User: My target is an acyl carrier protein from Lewinellaceae, and my binder is a nanobody.

Target sequence: MTNTTIQAPVSRSASLMHNLSTELRVPGHRLQSFTRLKDDLFLDPMDIKLLIAGLESKLEFYLTDEEMAQIETVGDIQTFFLR

Starting nanobody: EVQLVESGGGLVQPGRSLTLSCAASGFTFSISKLGWYRQAPGKQRELVAAISPTYPQYADSVKGRFTISRDNAKNSIYLQMNSLRPEDTALYYCAKLRDGILLGVFEEHYEYWGQGTQVTVSS

Co-folded model of the target and the binder:
């Protein structure tokens, strides 16, 4: 996780991806922007809500219900959290 | 002690159906995620389907043909396999995802495994 993707300085994108990788316990290379949360990672709808809530708390950045409903991929998470 | 016991495998002709069962014990079944994996001769073990307490998910290769289900009263999951093909021939394993892990797609996150039940699809 940390040995091939560490960049200096740390960006918001790197911080988001680190939190995702840590929370999901998965190497970062499995988290491409096209990665589907349900179909590629087998997250159920409740897991996705819990994942997003954890990110919101850790990053102190909160999505609307409408934004939450549009999340299907890792790229969607990046879009909404890195705006 | 956690136990997962698969059954229902057998020899069937292409196009036929089988139902696999996995009886579980030794953990709180109703909140657990479980999955079916398979391993064909000479191949790596691959995820077939997984199920959370309420939500089934499938590998692309079996969508529309296989259905995973659970019965919390019987502490069991099932795999209904329809339209079987020779390439479905494999040893099928039931597995339990480690508590606290969200992702059901990575084999290393499954902590307990059954012994497997053989499915052979051949003329």
């Amino acid at each position: 996780m940390t040995n091939t993707t560490i960049q200096a300085p740390v960006s918001r994108s790197a911080s988001l991806m680190h939190n995702l990788s840590t929370e999901l316990r998965v190497p970062g290379h499995r988290l491409q922007s096209f990665t589907r949360l349900k179909d590629d990672l087998f997250l159920d709808p409740m897991d996705i809500k819990l994942l997003i809530a954890g990110l919101e708390s850790k990053l102190e950045f909160y999505l609307t219900d409408e934004e939450m409903a549009q999340i299907e991929t890792v790229g969607d998470i990046q879009t909404f959290f890195l705006r | 002690e956690v136990q997962l016991v698969e059954s229902g495998g057998g020899l069937v002709q292409p196009g036929r159906s089988l139902t696999l069962s996995c009886a579980a014990s030794g953990f709180t079944f109703s909140i657990s995620k479980l999955g079916w994996y398979r391993q064909a001769p000479g191949k790596q073990r691959e995820l077939v389907a997984a199920i959370s307490p309420t939500y089934p998910q499938y590998a692309d290769s079996v969508k529309g043909r296989f259905t995973i289900s659970r019965d919390n009263a019987k502490n069991s999951i099932y795999l209904q396999m329809n339209s079987l093909r020779p390439e479905d021939t494999a040893l099928y394993y039931c597995a339990k995802l480690r508590d606290g892990i969200l992702l059901g797609v990575f084999e290393e996150h499954y902590e307990y495994w059954g012994q497997g039940t053989q499915v052979t699809v051949s003329s």

What is the site like?

Expert: It is a hydrophobic patch formed by target L24, V26, L41, F42 and L43, bordered by charged residues including R30, D39, D44 and D47. The nanobody's CDR3 covers the patch, while CDR2 lies near F42 and D44. Numbering is sequential along each chain. All structures and binding effects here are computed predictions, not measurements.

User: Call the best design so far the parent. Binder Q57, in CDR2, hydrogen-bonds to the backbone of target K38 and L43 and rests against F42. Does Q57V at least match the parent?

Expert: No, it is predicted to fall short, so Q57 stays. The candidate has no reliable pose, but valine's side chain cannot form those hydrogen bonds, which probably matters.

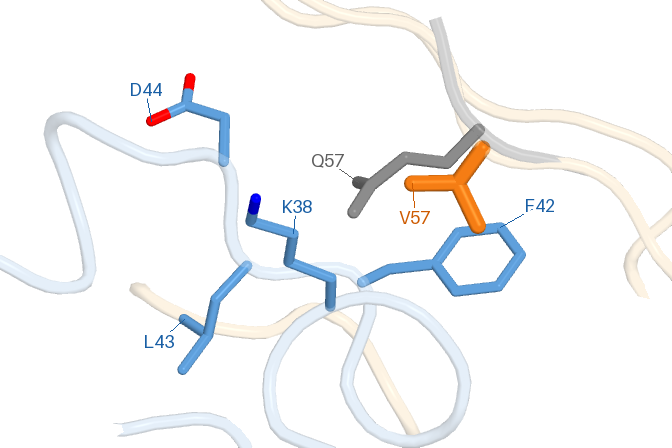
Q57V overlaid on the parent's pose, with the old side chain gray, the new one orange, and target K38, F42, L43 and D44 blue. Dashes in these pictures mark polar contacts in a single prediction; a bond that most other predictions lack is treated as absent in the text.

User: Binder V105, in CDR3, sits against target L41 and F42. How does V105A alter recognition?

Expert: Predicted recognition improves greatly, and this candidate becomes the parent. Alanine keeps both contacts and adds a backbone-to-backbone hydrogen bond with L41, although binder D60 nears the like-charged target D39. The smaller side chain probably lets the loop settle closer.

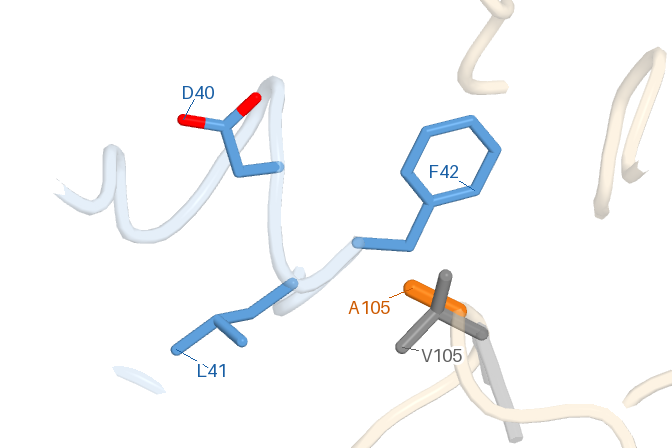
V105A beside target D40, L41 and F42.

User: Binder F106, in CDR3, contacts target V26, R30 and L41. What happens to binding with F106E?

Expert: Predicted binding drops sharply, and the parent stands. No dependable pose emerges to explain it. Placing a charge beside hydrophobic V26 and L41 may cost more than pairing with R30 could repay.

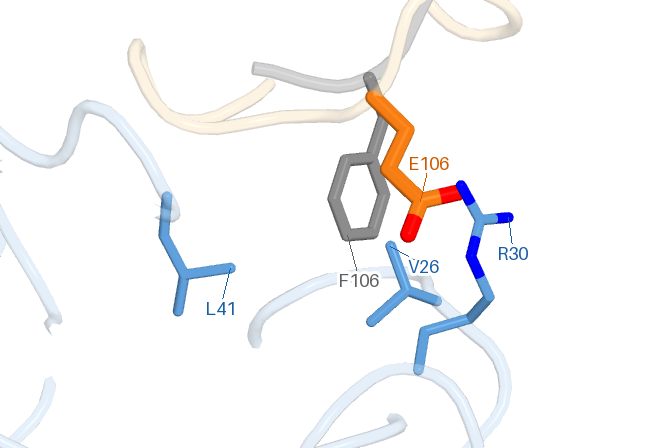
F106E overlaid on the parent's pose, near target V26, R30 and L41.

User: Binder A105 touches target L41 and F42 and bonds to the L41 backbone. What is the expected outcome of A105W?

Expert: Binding is expected to be severely impaired, so alanine stays. The candidate cannot be placed with confidence; tryptophan is presumably too large for such a close approach.

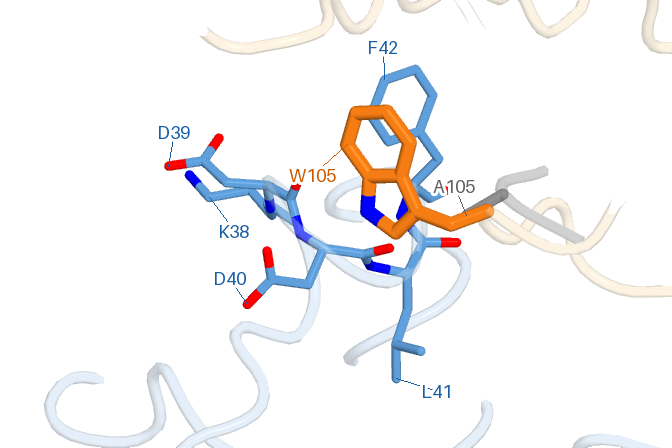
A105W overlaid on the parent's pose, near target D40, L41 and F42.

User: Does Q57E favour binding or disfavour it, given the binder glutamine's bonds to the backbone of target K38 and L43?

Expert: It strongly disfavours predicted binding and is dropped. Glutamate touches target K38, D39 and F42 but loses both bonds. It lacks glutamine's hydrogen-bond donor and brings a negative charge close to D39, and both probably hurt.

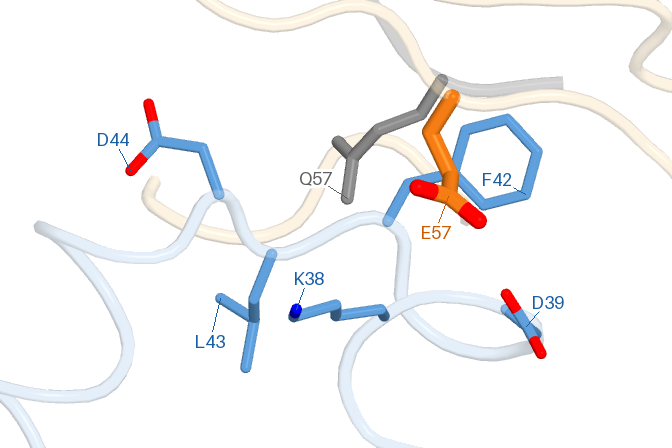
Q57E among target K38, D39, F42 and L43.

User: Binder Y55, in CDR2, lies against target D44 and P45. Does Y55S make the nanobody stickier?

Expert: No, it is modelled as less sticky, so Y55 remains. Serine only grazes those residues, and binder Q57 loses its bond to target K38 while gaining contact with L43. The ring may help position CDR2.

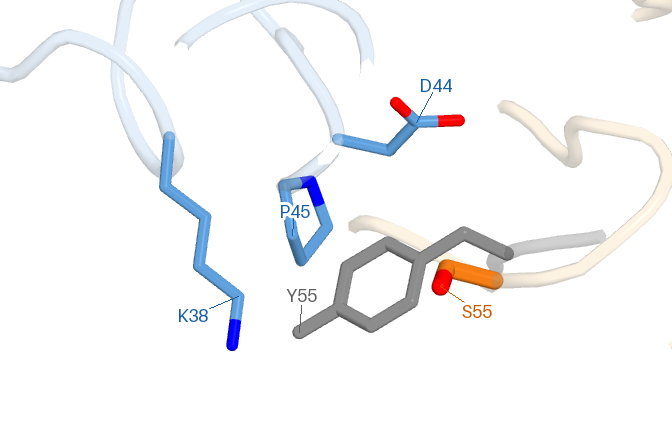
Y55S with target K38, D44 and P45.

User: Binder L103, in CDR3, nestles among target L24, V26, L41 and L43. I need something at least as good as the parent. Does L103V clear that bar?

Expert: Yes, it is predicted to surpass the parent, and it takes over. Valine touches the same residues, so the contacts do not explain the gain. A shorter hydrophobic group may simply fit more easily.

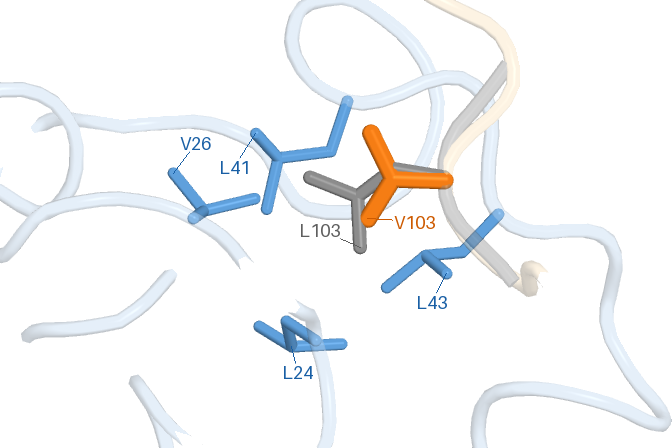
L103V among target L24, V26, L41 and L43.

User: How does F106S alter recognition, replacing the binder ring that meets target V26, R30 and L41?

Expert: Computed recognition improves, making this the parent. Serine only brushes R30, but the backbone of binder A105 now hydrogen-bonds to that arginine. Binder L102 picks up contact with target L24, while binder V103 loses target L43. Removing the ring without adding charge may give R30 access to the loop.

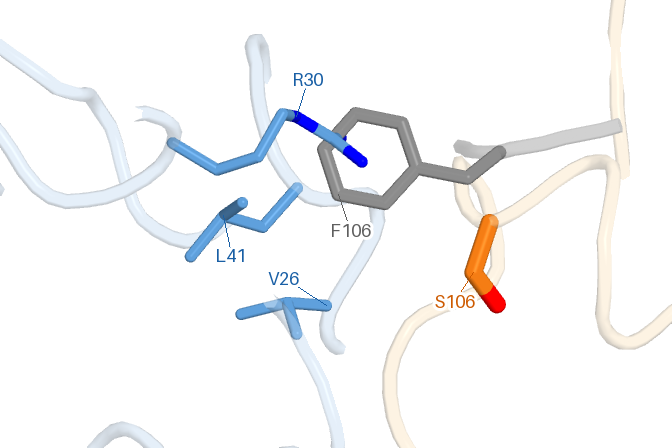
F106S near target V26, R30 and L41.

User: Binder G104, in CDR3, forms backbone-to-backbone hydrogen bonds with target L41 and F42. What happens with G104L?

Expert: Predicted binding increases, and the replacement is carried forward. Leucine preserves those bonds and lays its side chain against F42, probably burying more hydrophobic surface.

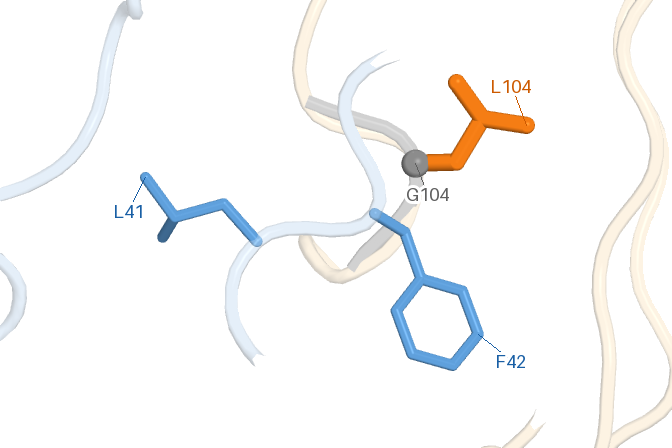
G104L beside target L41 and F42.

User: Binder L104 now has those backbone bonds and the contact with target F42. What is expected of L104Y?

Expert: Binding is expected to be impaired, so leucine stays. Tyrosine still touches F42 but loses the backbone bond to it, and binder A50 loses its F42 contact too. The bulkier ring may disturb how F42 is held.

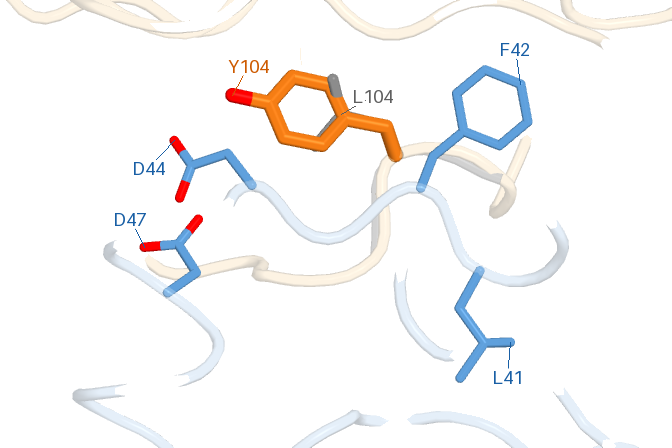
L104Y with target L41, F42, D44 and D47.

User: Binder S52, in CDR2, touches and hydrogen-bonds to target D44. Does S52T favour binding or disfavour it?

Expert: Neither, according to the prediction, and the parent is unchanged. Threonine keeps both interactions, suggesting that its hydroxyl does the same job and its extra methyl is tolerated.

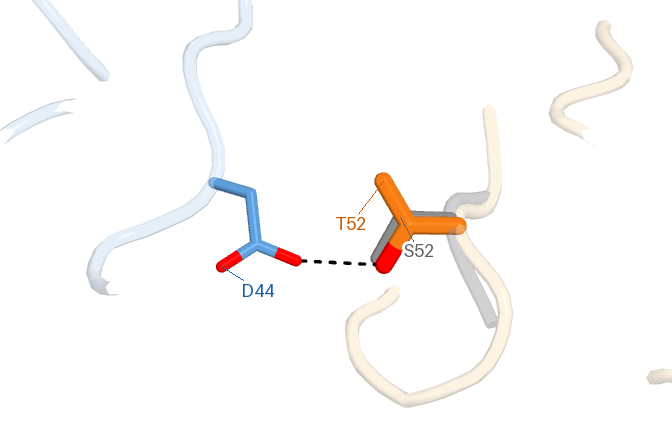
S52T beside target D44.

User: Binder L102, in CDR3, leans on target L24 and D47. Does L102I make the nanobody stickier?

Expert: No, it is modelled as about equally sticky, so L102 stays. Isoleucine keeps both contacts and also reaches target L43. Either hydrophobic shape seems to serve here.

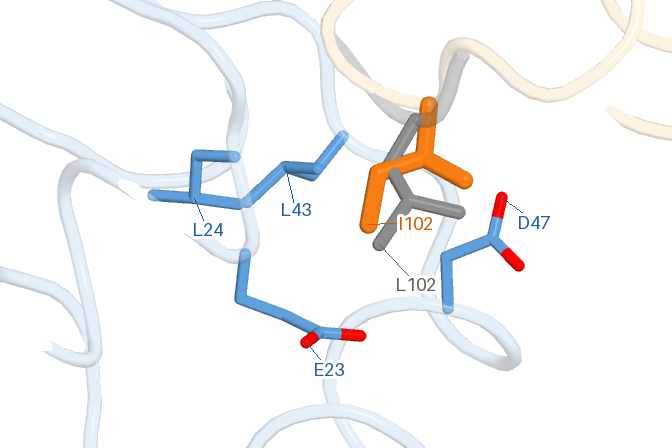
L102I near target L24, L43 and D47.

User: Binder A105 sits against target L41 and F42, with its backbone bonded to L41 and R30. Is the A105F candidate at least as good as the parent?

Expert: No, it is predicted to fall far short and is set aside. Its pose is uncertain, but the results for valine, tryptophan and phenylalanine together suggest little room beyond a methyl group.

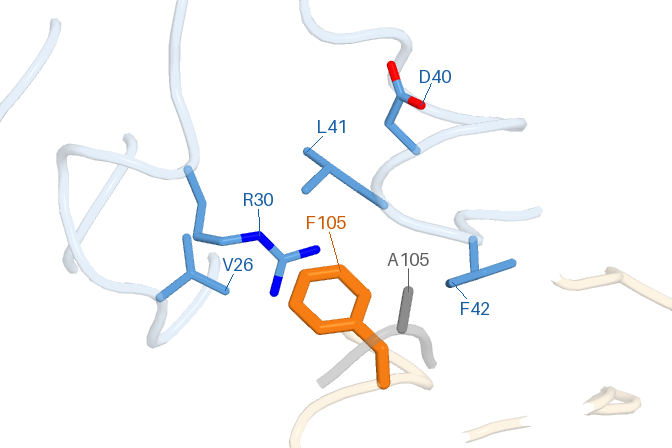
A105F overlaid on the parent's pose, near target R30, L41 and F42.

User: Binder L104 pairs with the backbone of target L41 and F42 and covers F42. How does L104I alter recognition?

Expert: Predicted recognition worsens greatly, so leucine is retained. There is no trustworthy pose to inspect. Isoleucine branches right beside the backbone, unlike leucine or tyrosine, and may obstruct the pairing that glycine also allows.

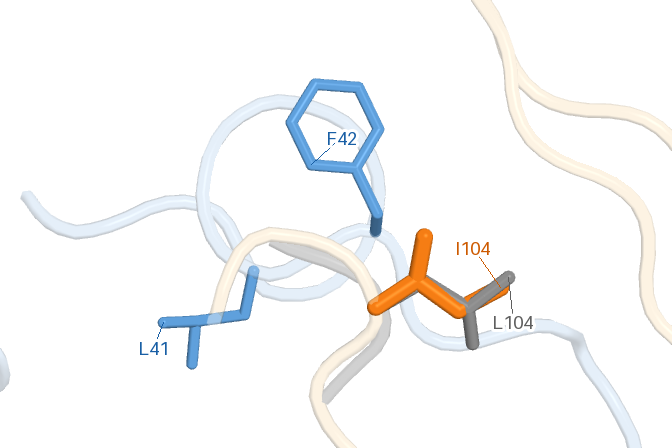
L104I overlaid on the parent's pose, beside target L41 and F42.

User: Binder Q57 still bonds to the backbone of target K38 and L43 and touches F42. What happens with Q57I?

Expert: Computed binding decreases steeply, and glutamine stays. Isoleucine keeps only the F42 contact. Binder A50 also loses target F42, and binder L104 loses its backbone bond to target L41. As with valine, hydrophobic contact apparently cannot substitute for the amide.

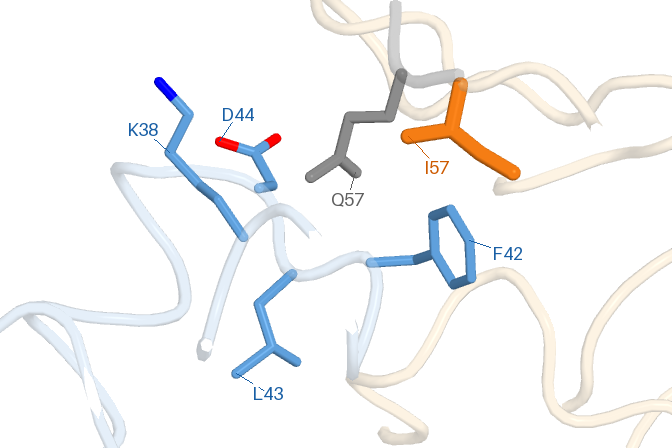
Q57I among target K38, F42, L43 and D44.

User: In this parent, binder Y55 rests on target P45. What is the expected outcome of Y55P?

Expert: Binding is expected to weaken, so tyrosine remains. Proline still touches P45, but binder Q57 loses its bond to target K38. Serine shows the same loss, suggesting that tyrosine supports that neighbouring bond.

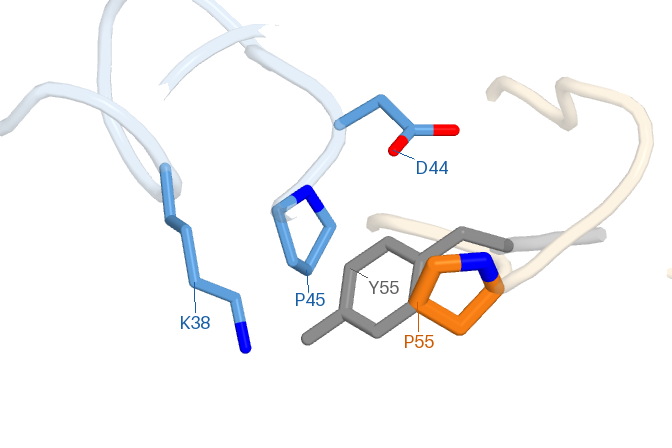
Y55P with target K38, D44 and P45.

User: Binder S52 holds target D44 through close contact and a hydrogen bond. Does S52Y make the nanobody stickier?

Expert: No, it is predicted to be far less sticky, and the parent stands. Tyrosine still touches D44 but bonds to its backbone instead. The salt bridge from binder K33 to target D47 disappears, as do binder Q57's bond to target K38 and binder L102's contact with target L24. The large ring probably wedges the surfaces apart.

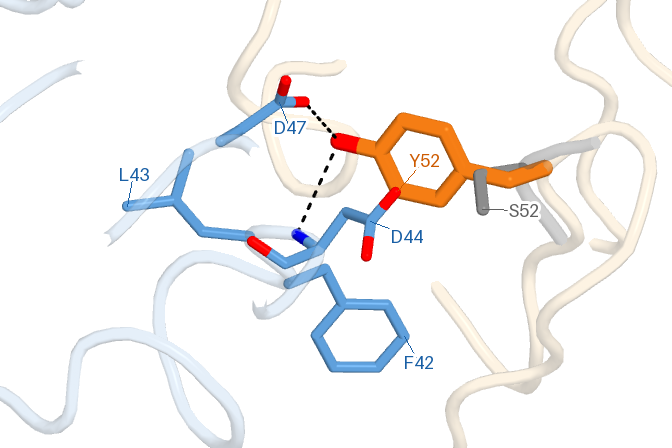
S52Y near target F42, L43, D44 and D47.

User: Which candidate is best overall?

Expert: The one carrying L103V, G104L, V105A and F106S, all in CDR3. It has a confidently modelled interface and is predicted to bind far better than the start.

Its sequence: EVQLVESGGGLVQPGRSLTLSCAASGFTFSISKLGWYRQAPGKQRELVAAISPTYPQYADSVKGRFTISRDNAKNSIYLQMNSLRPEDTALYYCAKLRDGILVLASEEHYEYWGQGTQVTVSS

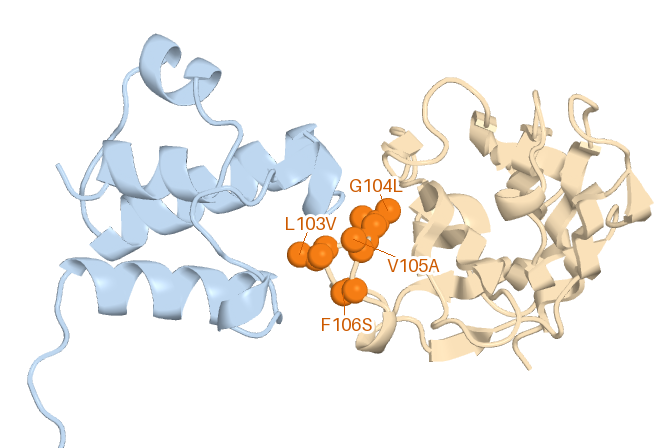
The final complex, with the target pale blue, the binder pale orange, and side chains that differ from the start as orange spheres.

User: What does this target want from a binder?

Expert: The predictions favour a CDR3 that lies close enough to pair with the backbone of target L41 and F42. On the binder, that means leucine or isoleucine at 102, compact valine at 103, leucine at 104, alanine at 105 and small, neutral serine at 106.

In CDR2, they favour a small hydroxyl side chain at 52 for target D44, tyrosine at 55 over target P45, and glutamine at 57 for the target backbone. Binder L47 and A50 also flank target F42, and binder K33, D60 and K63 form salt bridges with target D47, R36 and D39 respectively, though no replacement tests these.

The predictions argue against bulk at binder 52 or 105, isoleucine or tyrosine at 104, glutamate at 57 or 106, hydrophobic replacements at 57, and serine or proline at 55.